A nanobody at the helices and loops of a Pseudidiomarina DUF3718 protein

The starting design is a nanobody that rests its three CDR loops and part of its framework against a DUF3718 domain-containing protein from Pseudidiomarina. Every structure and effect described here comes from a computer prediction, not from measurement. Residues are numbered sequentially along each chain, without an antibody scheme.

Target sequence: MIGLGTAKKSLLTVMSTALLLTSGAVGAQPALATFGDDVALLFCSQVRHNNSQDFRNKLREYRLRIRDIYPRIRCNGESMIQFAHHSGSAEIGRFIANSVLIRDLYDVGDVSWARQLPQQNSIRQVIEERLQQVSQ

Starting nanobody: QVQLQESGGGLVQAGGSLRLSCAASGSISSIFAMGWYRQAPGKEREFVAGILSSGVTKYADSVKGRFTISRDNDTVYLQMNSLKPEDTAVYYCAAGDIPGESSGDGPPYWGQGTQVTVSS

Modelled complex:
């Protein structure tokens, strides 16, 4: 029995009284929080906490690997690695950068993004070290 | 784009059972989460049950022990046993990748709903 009680932050959105008709509204749409939305919110919050052990514990609780969720989750429109950097969460940023598939680093734009960082940045260094192992 | 097709609703007497199905199709290299929601007349749409691609499930307290969600690839089922008049509602299937934070930019995909009516 996993602690699914963390979903208590599932918000009733305006959609509960405003029907699906509002789905055509300009800009961001109010949406009824789904189970997947709650899971995404949880992991973005965990990135902000900068504690890799808590993050791993949550992955285990949901029986997920980081590679199962990484290409799907956006936090403030950014990848989890980019969000970790901007949140000051270097421990989590390095953990995720070491754990995801290299093709996902390319696909979500992390490689190009990391090259914009100072050369001493630890997340950049992890990404570049992993790229040096590609094809040998 | 993901399309959801619900089936299995209908009229049933209290104490009876129904099994809802929801098939997902379209651009769905992987559907991370699928679930069932319901809306009774005059009430807000509420969560009933959800299942992740990992197999982890979650249930609303009002249906625990009576309803079972299961998944076979991109089809999700809701077995509803010991139905009560209070379970009368339109049942909606939802599926989607995870949007970001709560202000999310991506839509979950919704079915058009299937009516479940439980009579005394």
């Amino acid at each position: 029995m996993i602690g699914l009680g963390t979903a208590k932050k599932s918000l009733l959105t305006v959609m509960s009284t405003a029907l699906l008709l509002t789905s055509g509204a300009v800009g961001a749409q109010p949406a009824l929080a789904t189970f997947g939305d709650d899971v995404a919110l949880l992991f973005c919050s965990q990135v902000r906490h900068n504690n890799s052990q808590d993050f791993r514990n949550k992955l285990r609780e949901y029986r997920l690997r980081i590679r199962d969720i990484y290409p799907r989750i956006r936090c403030n429109g950014e990848s989890m690695i980019q969000f970790a950097h901007h949140s000051g969460s270097a421990e989590i940023g390095r953990f995720i950068a070491n754990s995801v598939l290299i093709r996902d680093l390319y696909d979500v734009g992390d490689v190009s993004w990391a090259r914009q960082l100072p050369q001493q940045n630890s997340i950049r260094q992890v990404i570049e070290e992993r790229l040096q192992q590609v094809s040998q | 784009q993901v399309q959801l097709q619900e089936s299995g609703g209908g009229l049933v007497q209290a104490g009876g059972s129904l099994r809802l199905s929801c098939a997902a199709s379209g651009s769905i290299s992987s559907i991370f989460a699928m679930g069932w929601y319901r809306q009774a007349p005059g009430k807000e749409r509420e969560f009933v049950a959800g299942i992740l691609s990992s197999g982890v499930t979650k249930y609303a307290d009002s249906v625990k022990g009576r309803f079972t969600i299961s998944r076979d690839n991109d089809t999700v089922y809701l077995q509803m046993n010991s139905l009560k008049p209070e379970d009368t509602a339109v049942y909606y299937c939802a599926a989607g990748d995870i949007p970001g934070e709560s202000s999310g930019d991506g839509p979950p995909y919704w079915g058009q709903g299937t009516q479940v009516t439980v009579s005394s």

Phe32 of CDR1 lies against the target's Val39, Leu64 and Ile69. In CDR2, Leu52, Val56 and Lys58 together cover target Phe35, Val39, Tyr62 and Arg63, while Ser54 hydrogen-bonds to the backbone of that tyrosine. In CDR3, Asp97 forms a salt bridge with target Arg72, and Ile98 meets target Ala40 and Ile73. Framework residues Tyr37, Arg45 and Trp110 gather around target Leu32. This nanobody is the first working design, and each mutant is made from and compared with the working design of the moment.

The mutant G50A/V56L is predicted to be deleterious. Both edits enlarge CDR2 residues: Gly50 only grazes target Phe35, and Val56 rests on target Tyr62 and Arg63. The mutant cannot be placed reliably on the target, so crowding is a plausible cause but cannot be traced to either edit.

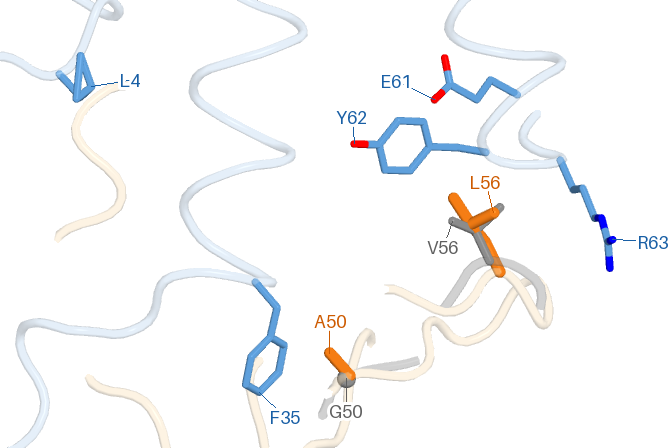
G50A/V56L near target Phe35, Tyr62 and Arg63, with old side chains in gray, new ones in orange and target residues in blue. Throughout, dashed lines are the polar contacts of just the one model drawn; the discussion ignores those that don't recur across predictions.

F32W/S54T comes out behind in the prediction, with no dependable binding geometry. Tryptophan puts a larger ring where CDR1 fits among target Val39, Leu64 and Ile69, and threonine adds a methyl beside the hydrogen-bonding hydroxyl in CDR2. Either could disturb the fit.

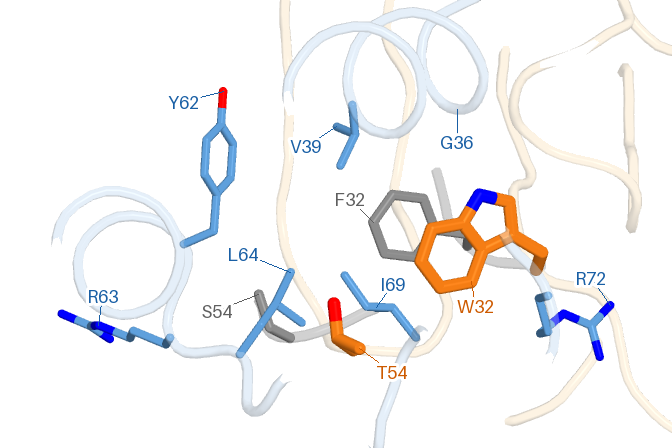
F32W/S54T with target Val39, Tyr62, Leu64 and Ile69.

S54T/P108A is predicted to be neutral and is not kept. Thr54 preserves the hydrogen bond to target Tyr62 and the contact with Arg63, and also reaches Leu64, while Ala108 in CDR3 gives up most of proline's contact with target Thr34. The nanobody shifts, gaining some packing but losing other contacts, including its Asp97 salt bridge. Since threonine is tolerated here, Trp32 is the likelier liability in the previous mutant.

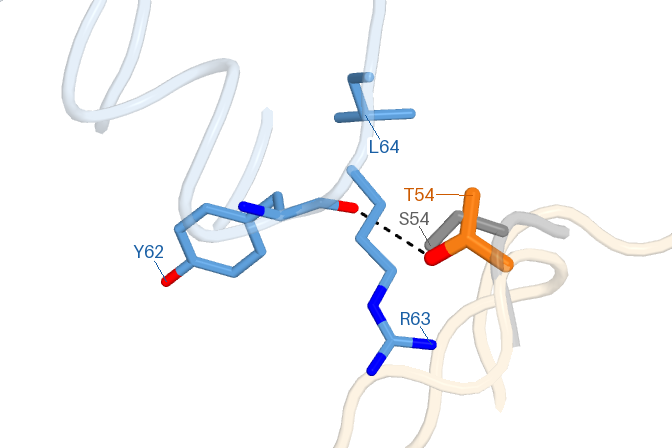
S54T beside target Tyr62, Arg63 and Leu64.

The prediction puts G50V/P99Y behind the working design. Valine introduces a branched side chain near target Phe35, and tyrosine replaces a CDR3 proline that leans on target Asp37. No trustworthy complex emerges, although a second setback involving Gly50 suggests that room there is limited.

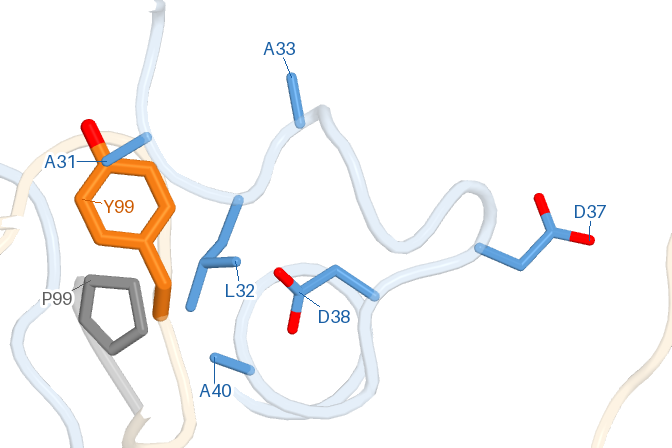
P99Y near target Asp37, Asp38 and Ala40.

S54T/P99M comes out level, leaving the working design unchanged. Thr54 again bonds to target Tyr62 and adds a backbone hydrogen bond with Arg63. Met99 leaves target Asp37 to lie along Arg72, Ile73 and Arg74. These gains may be offset by the binder's Phe32 losing target Ile69 and its Leu52 losing target Val39.

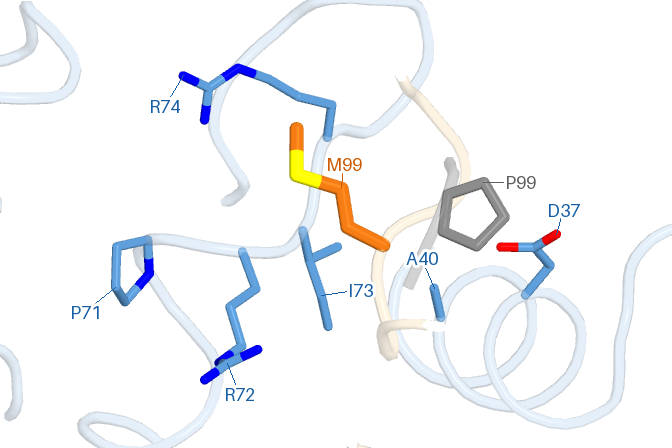
P99M with target Asp37, Arg72, Ile73 and Arg74.

For S29D/I31L, the predicted effect is neutral, and the edits are dropped. Neither CDR1 position holds a steady contact with the target before or after, which probably explains why a new charge and a reshaped side chain matter little, even though the nanobody moves.

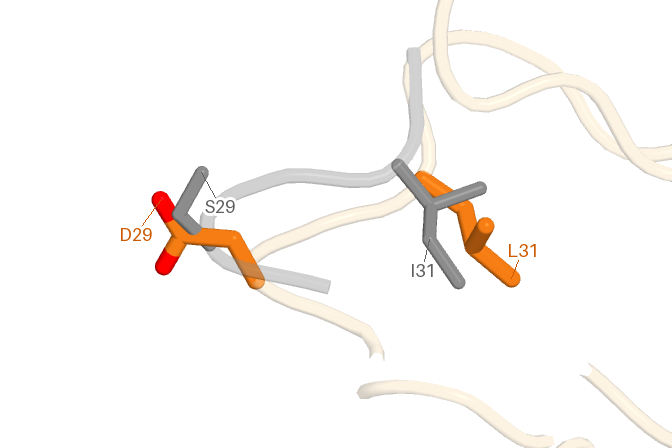
S29D/I31L, with no target residue near enough to be drawn.

L52Y/T57E is predicted to be strongly deleterious. In CDR2, Leu52 sits among target Phe35, Val39 and Tyr62, whereas Thr57 has no lasting contact. The mutant has no reliable placement. A rigid phenol ring may be too large for the leucine's hydrophobic site, though the added negative charge could also contribute.

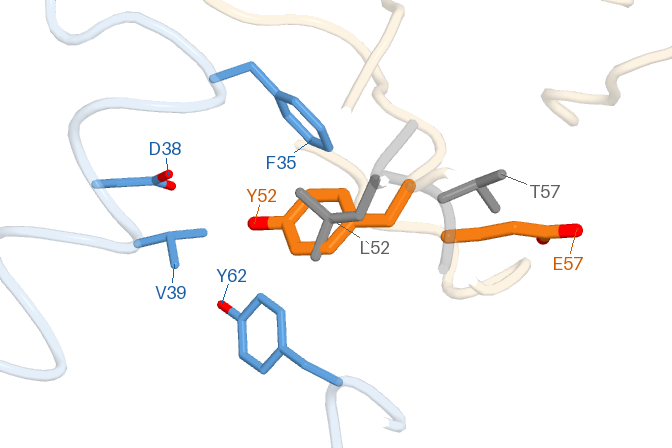
L52Y/T57E near target Phe35, Asp38, Val39 and Tyr62.

L52Q/I98L falls behind in the prediction, and its contacts cannot be read with confidence. Glutamine brings a polar amide to that same hydrophobic site, while leucine changes the branching of the CDR3 residue that meets target Ala40 and Ile73. The glutamine is the more drastic change chemically, but the pair does not separate their effects.

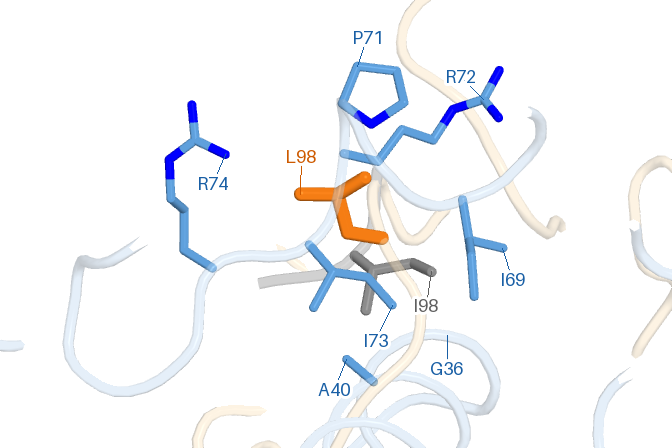
I98L, overlaid on the working design's pose, with target Ala40, Ile69 and Ile73.

G55W/G100Y is deleterious in the prediction. Gly55 in CDR2 brushes target Arg63, and Gly100 in CDR3 brushes target Arg74. Aromatic rings can stack on arginine, but no convincing complex forms here. The loops may need the small size or backbone freedom of glycine.

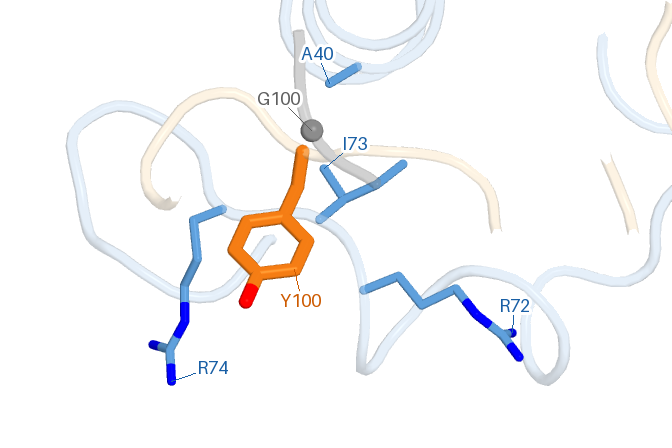
G100Y beside target Arg72, Ile73 and Arg74.

G50M/D97E comes out behind, with its position on the target uncertain. Glutamate keeps the charge that pairs Asp97 with target Arg72 but carries it one carbon farther out. Methionine adds bulk near target Phe35. Ala, Val and Met at binder position 50 have now all accompanied a loss, though always alongside another edit.

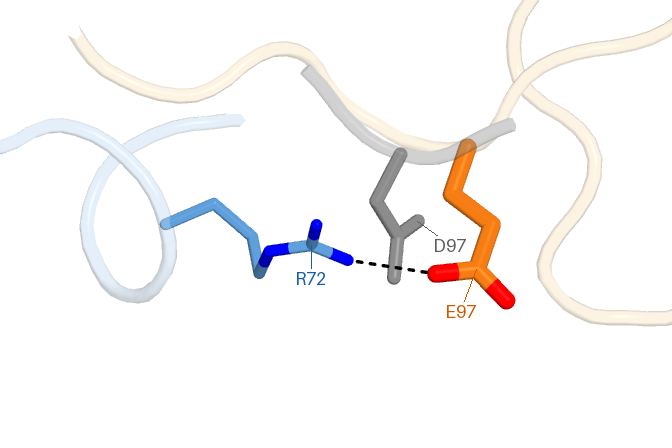
D97E beside target Arg72.

I98L/E101G is predicted to be beneficial and becomes the working design. Where Ile98 meets target Ala40 and Ile73, Leu98 in the shifted complex reaches Gly36, Val39, Ile69, Arg72 and Ile73. Position 101, also in CDR3, only skims target Arg74 as either residue. Leucine seems to fill the space between the target's helices better, and glycine may let the loop adjust. The earlier loss with L52Q/I98L could therefore reflect the glutamine or the absence of Gly101.

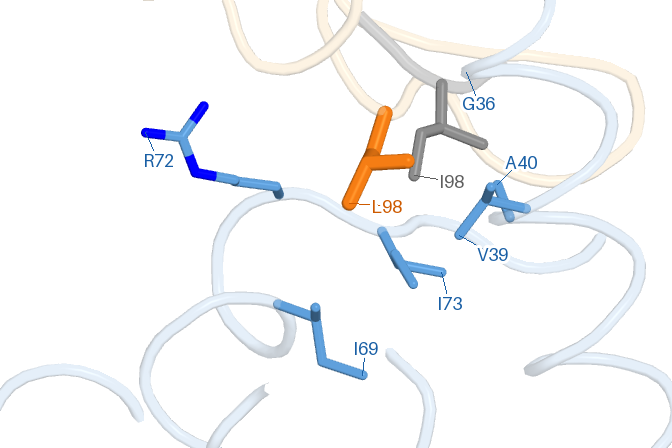
I98L among target Gly36, Val39, Ala40, Ile69, Arg72 and Ile73.

S30Q/K58V comes out far behind this new working design. Ser30 in CDR1 lies at the fringe of target Arg72, and Lys58 in CDR2 rests against target Phe35. Valine may be too short to cover that ring, and it removes a positive charge near an acidic stretch of the target. Without a dependable model of the mutant, this remains an inference.

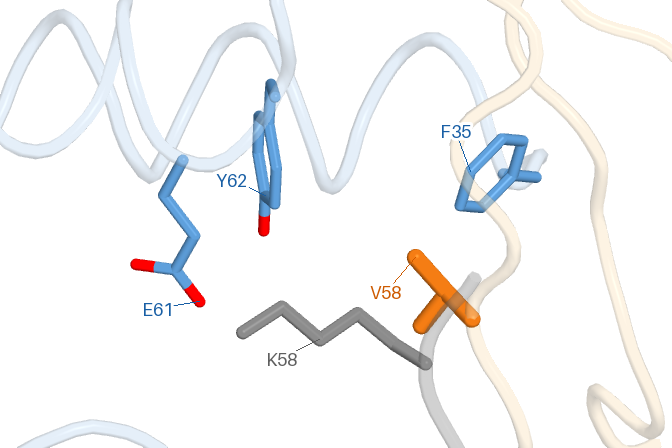
K58V near target Phe35, Glu61 and Tyr62.

P99I alone is predicted to be neutral and is not carried forward. As the nanobody shifts, proline's packing against target Asp37 gives way to a hydrogen bond between the backbones of Ile99 and target Arg72, apparently an even exchange.

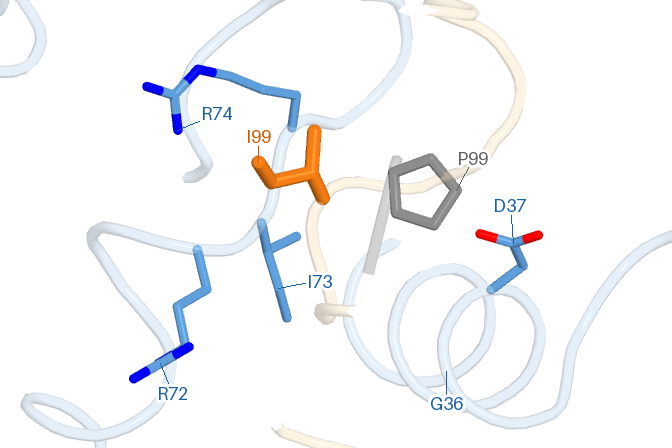
P99I with target Asp37, Arg72 and Ile73.

S102N makes no appreciable difference in the prediction, so the working design stands. Ser102 in CDR3 scarcely reaches target Asn76, whereas the asparagine hydrogen-bonds to target Arg74 in a shifted complex. Such a bond at the rim may gain little over bonds to water.

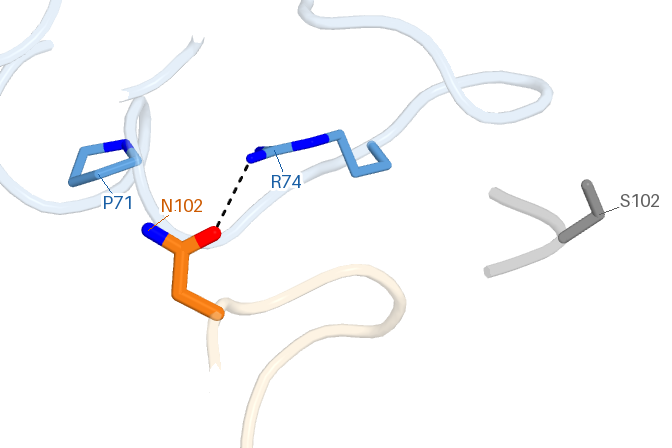
S102N near target Pro71 and Arg74, with the earlier binder overlaid on the new pose.

S54I/D97Q is predicted to be strongly deleterious. Isoleucine lacks the hydroxyl that bonds to the backbone of target Tyr62, and glutamine lacks the charge that pairs with target Arg72. No reliable complex results. Removing polar anchors from two loops at once is a likely cause, although their shares are unknown.

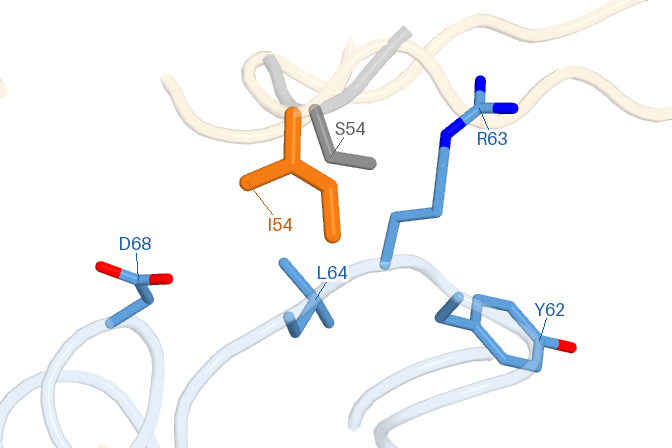
S54I, overlaid on the working design's pose, with target Tyr62, Arg63 and Leu64.

P99K comes out ahead in the prediction and joins the working design. Pro99 leans on target Asp37, while Lys99 makes only glancing contact with Gly36, Asp37, Ala40 and Leu41 of the target, so direct contacts do not explain the gain. Longer-range attraction to target Asp37 and Asp38 is possible, and would fit the lack of benefit from mutants with uncharged Met, Ile or Tyr here.

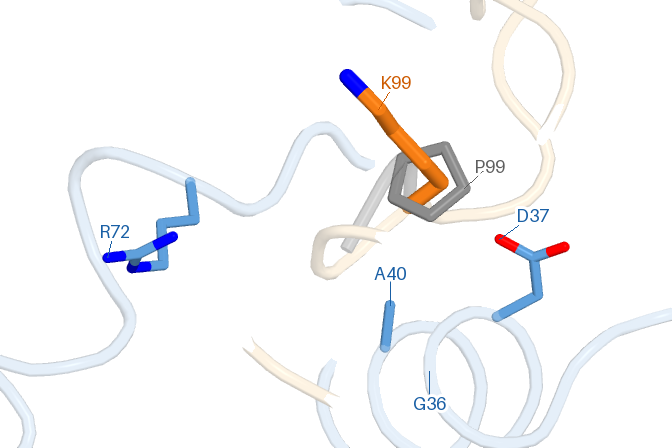
P99K near target Gly36, Asp37 and Ala40.

L52I/P108D is predicted to be strongly beneficial, and both edits are carried forward. Leu52 by now touches target Phe35 and Tyr62, whereas Ile52 touches Phe35 and Val39. Asp108 gives up proline's contact with target Thr34 and finds no steady partner. The nanobody resettles: its Phe32 leaves target Arg72 for Gly36 and Val39, and its Tyr37 gains target Leu32 while losing Thr34 and a hydrogen bond to the Phe35 backbone. Better seating around target Val39 may underlie the gain, but neither edit can be credited alone.

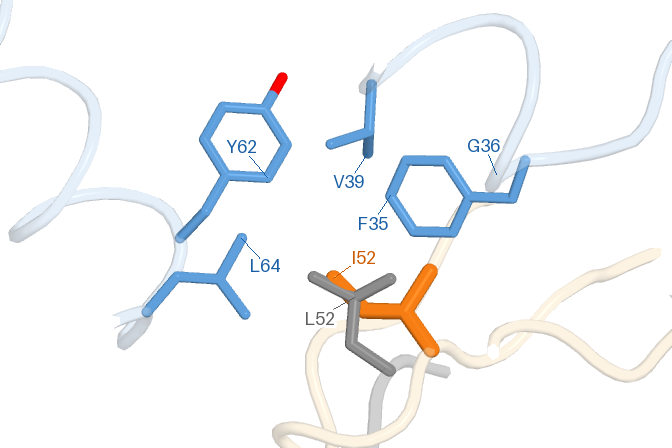
L52I among target Phe35, Val39 and Tyr62.

G101Y/S102F comes out behind in the prediction and is discarded. In the working design, Gly101 now shares a backbone hydrogen bond with target Arg74. Tyr101 loses it and merely grazes target Leu41 and Arg74, while Phe102, like the serine, has no steady contact. The binder's Gly106 also loses its backbone bond to target Asp37, suggesting that the rings distort CDR3 without packing in return.

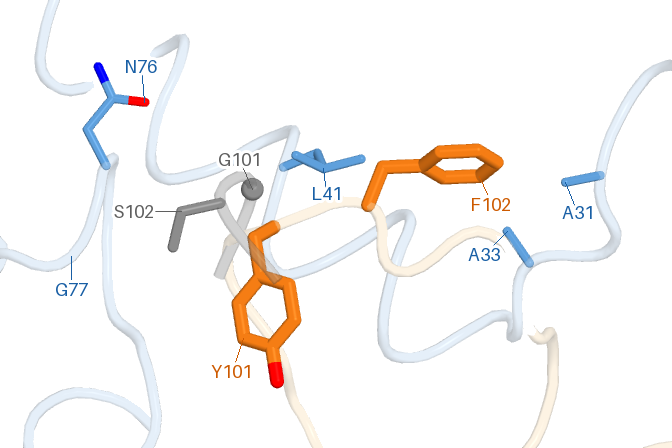
G101Y/S102F near target Leu41, Asn76 and Gly77.

The best design overall carries L52I/I98L/P99K/E101G/P108D. It comes out far ahead of the starting nanobody in the prediction, although its modelled interface is only moderately confident.

Final nanobody: QVQLQESGGGLVQAGGSLRLSCAASGSISSIFAMGWYRQAPGKEREFVAGIISSGVTKYADSVKGRFTISRDNDTVYLQMNSLKPEDTAVYYCAAGDLKGGSSGDGPDYWGQGTQVTVSS

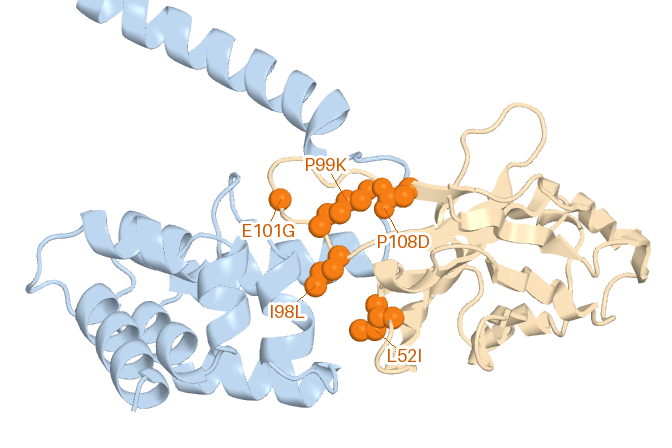
The final complex, with the target in pale blue, the binder in pale orange and the side chains that differ from the start as orange spheres.

Against this target, the predictions favor hydrophobic side chains of closely matched size over the patch formed by its Phe35, Val39, Leu64, Ile69 and Ile73. The binder supplies Phe32, Ile52, Val56 and Leu98, while its framework Tyr37, Arg45 and Trp110 enclose target Leu32. Around that core, the favored design has a hydroxyl at position 54 for the backbone of target Tyr62, Asp97 for target Arg72, and Lys58, which covers target Phe35 and ends up in a salt bridge with target Asp38. Lysine is preferred at binder position 99, and Asp108 accompanies the largest gain without a steady contact of its own.

The predictions also favor keeping the binder's glycines at 50, 55, 100 and 101, with Gly55 and Gly101 bonding to the target through their backbones. They discourage larger rings at 32 and 52, a polar residue at 52, a short side chain at 58, and stripping the polar anchors from 54 and 97. All of these cautions rest on paired edits, so they are firmer for the combinations tried than for any single position.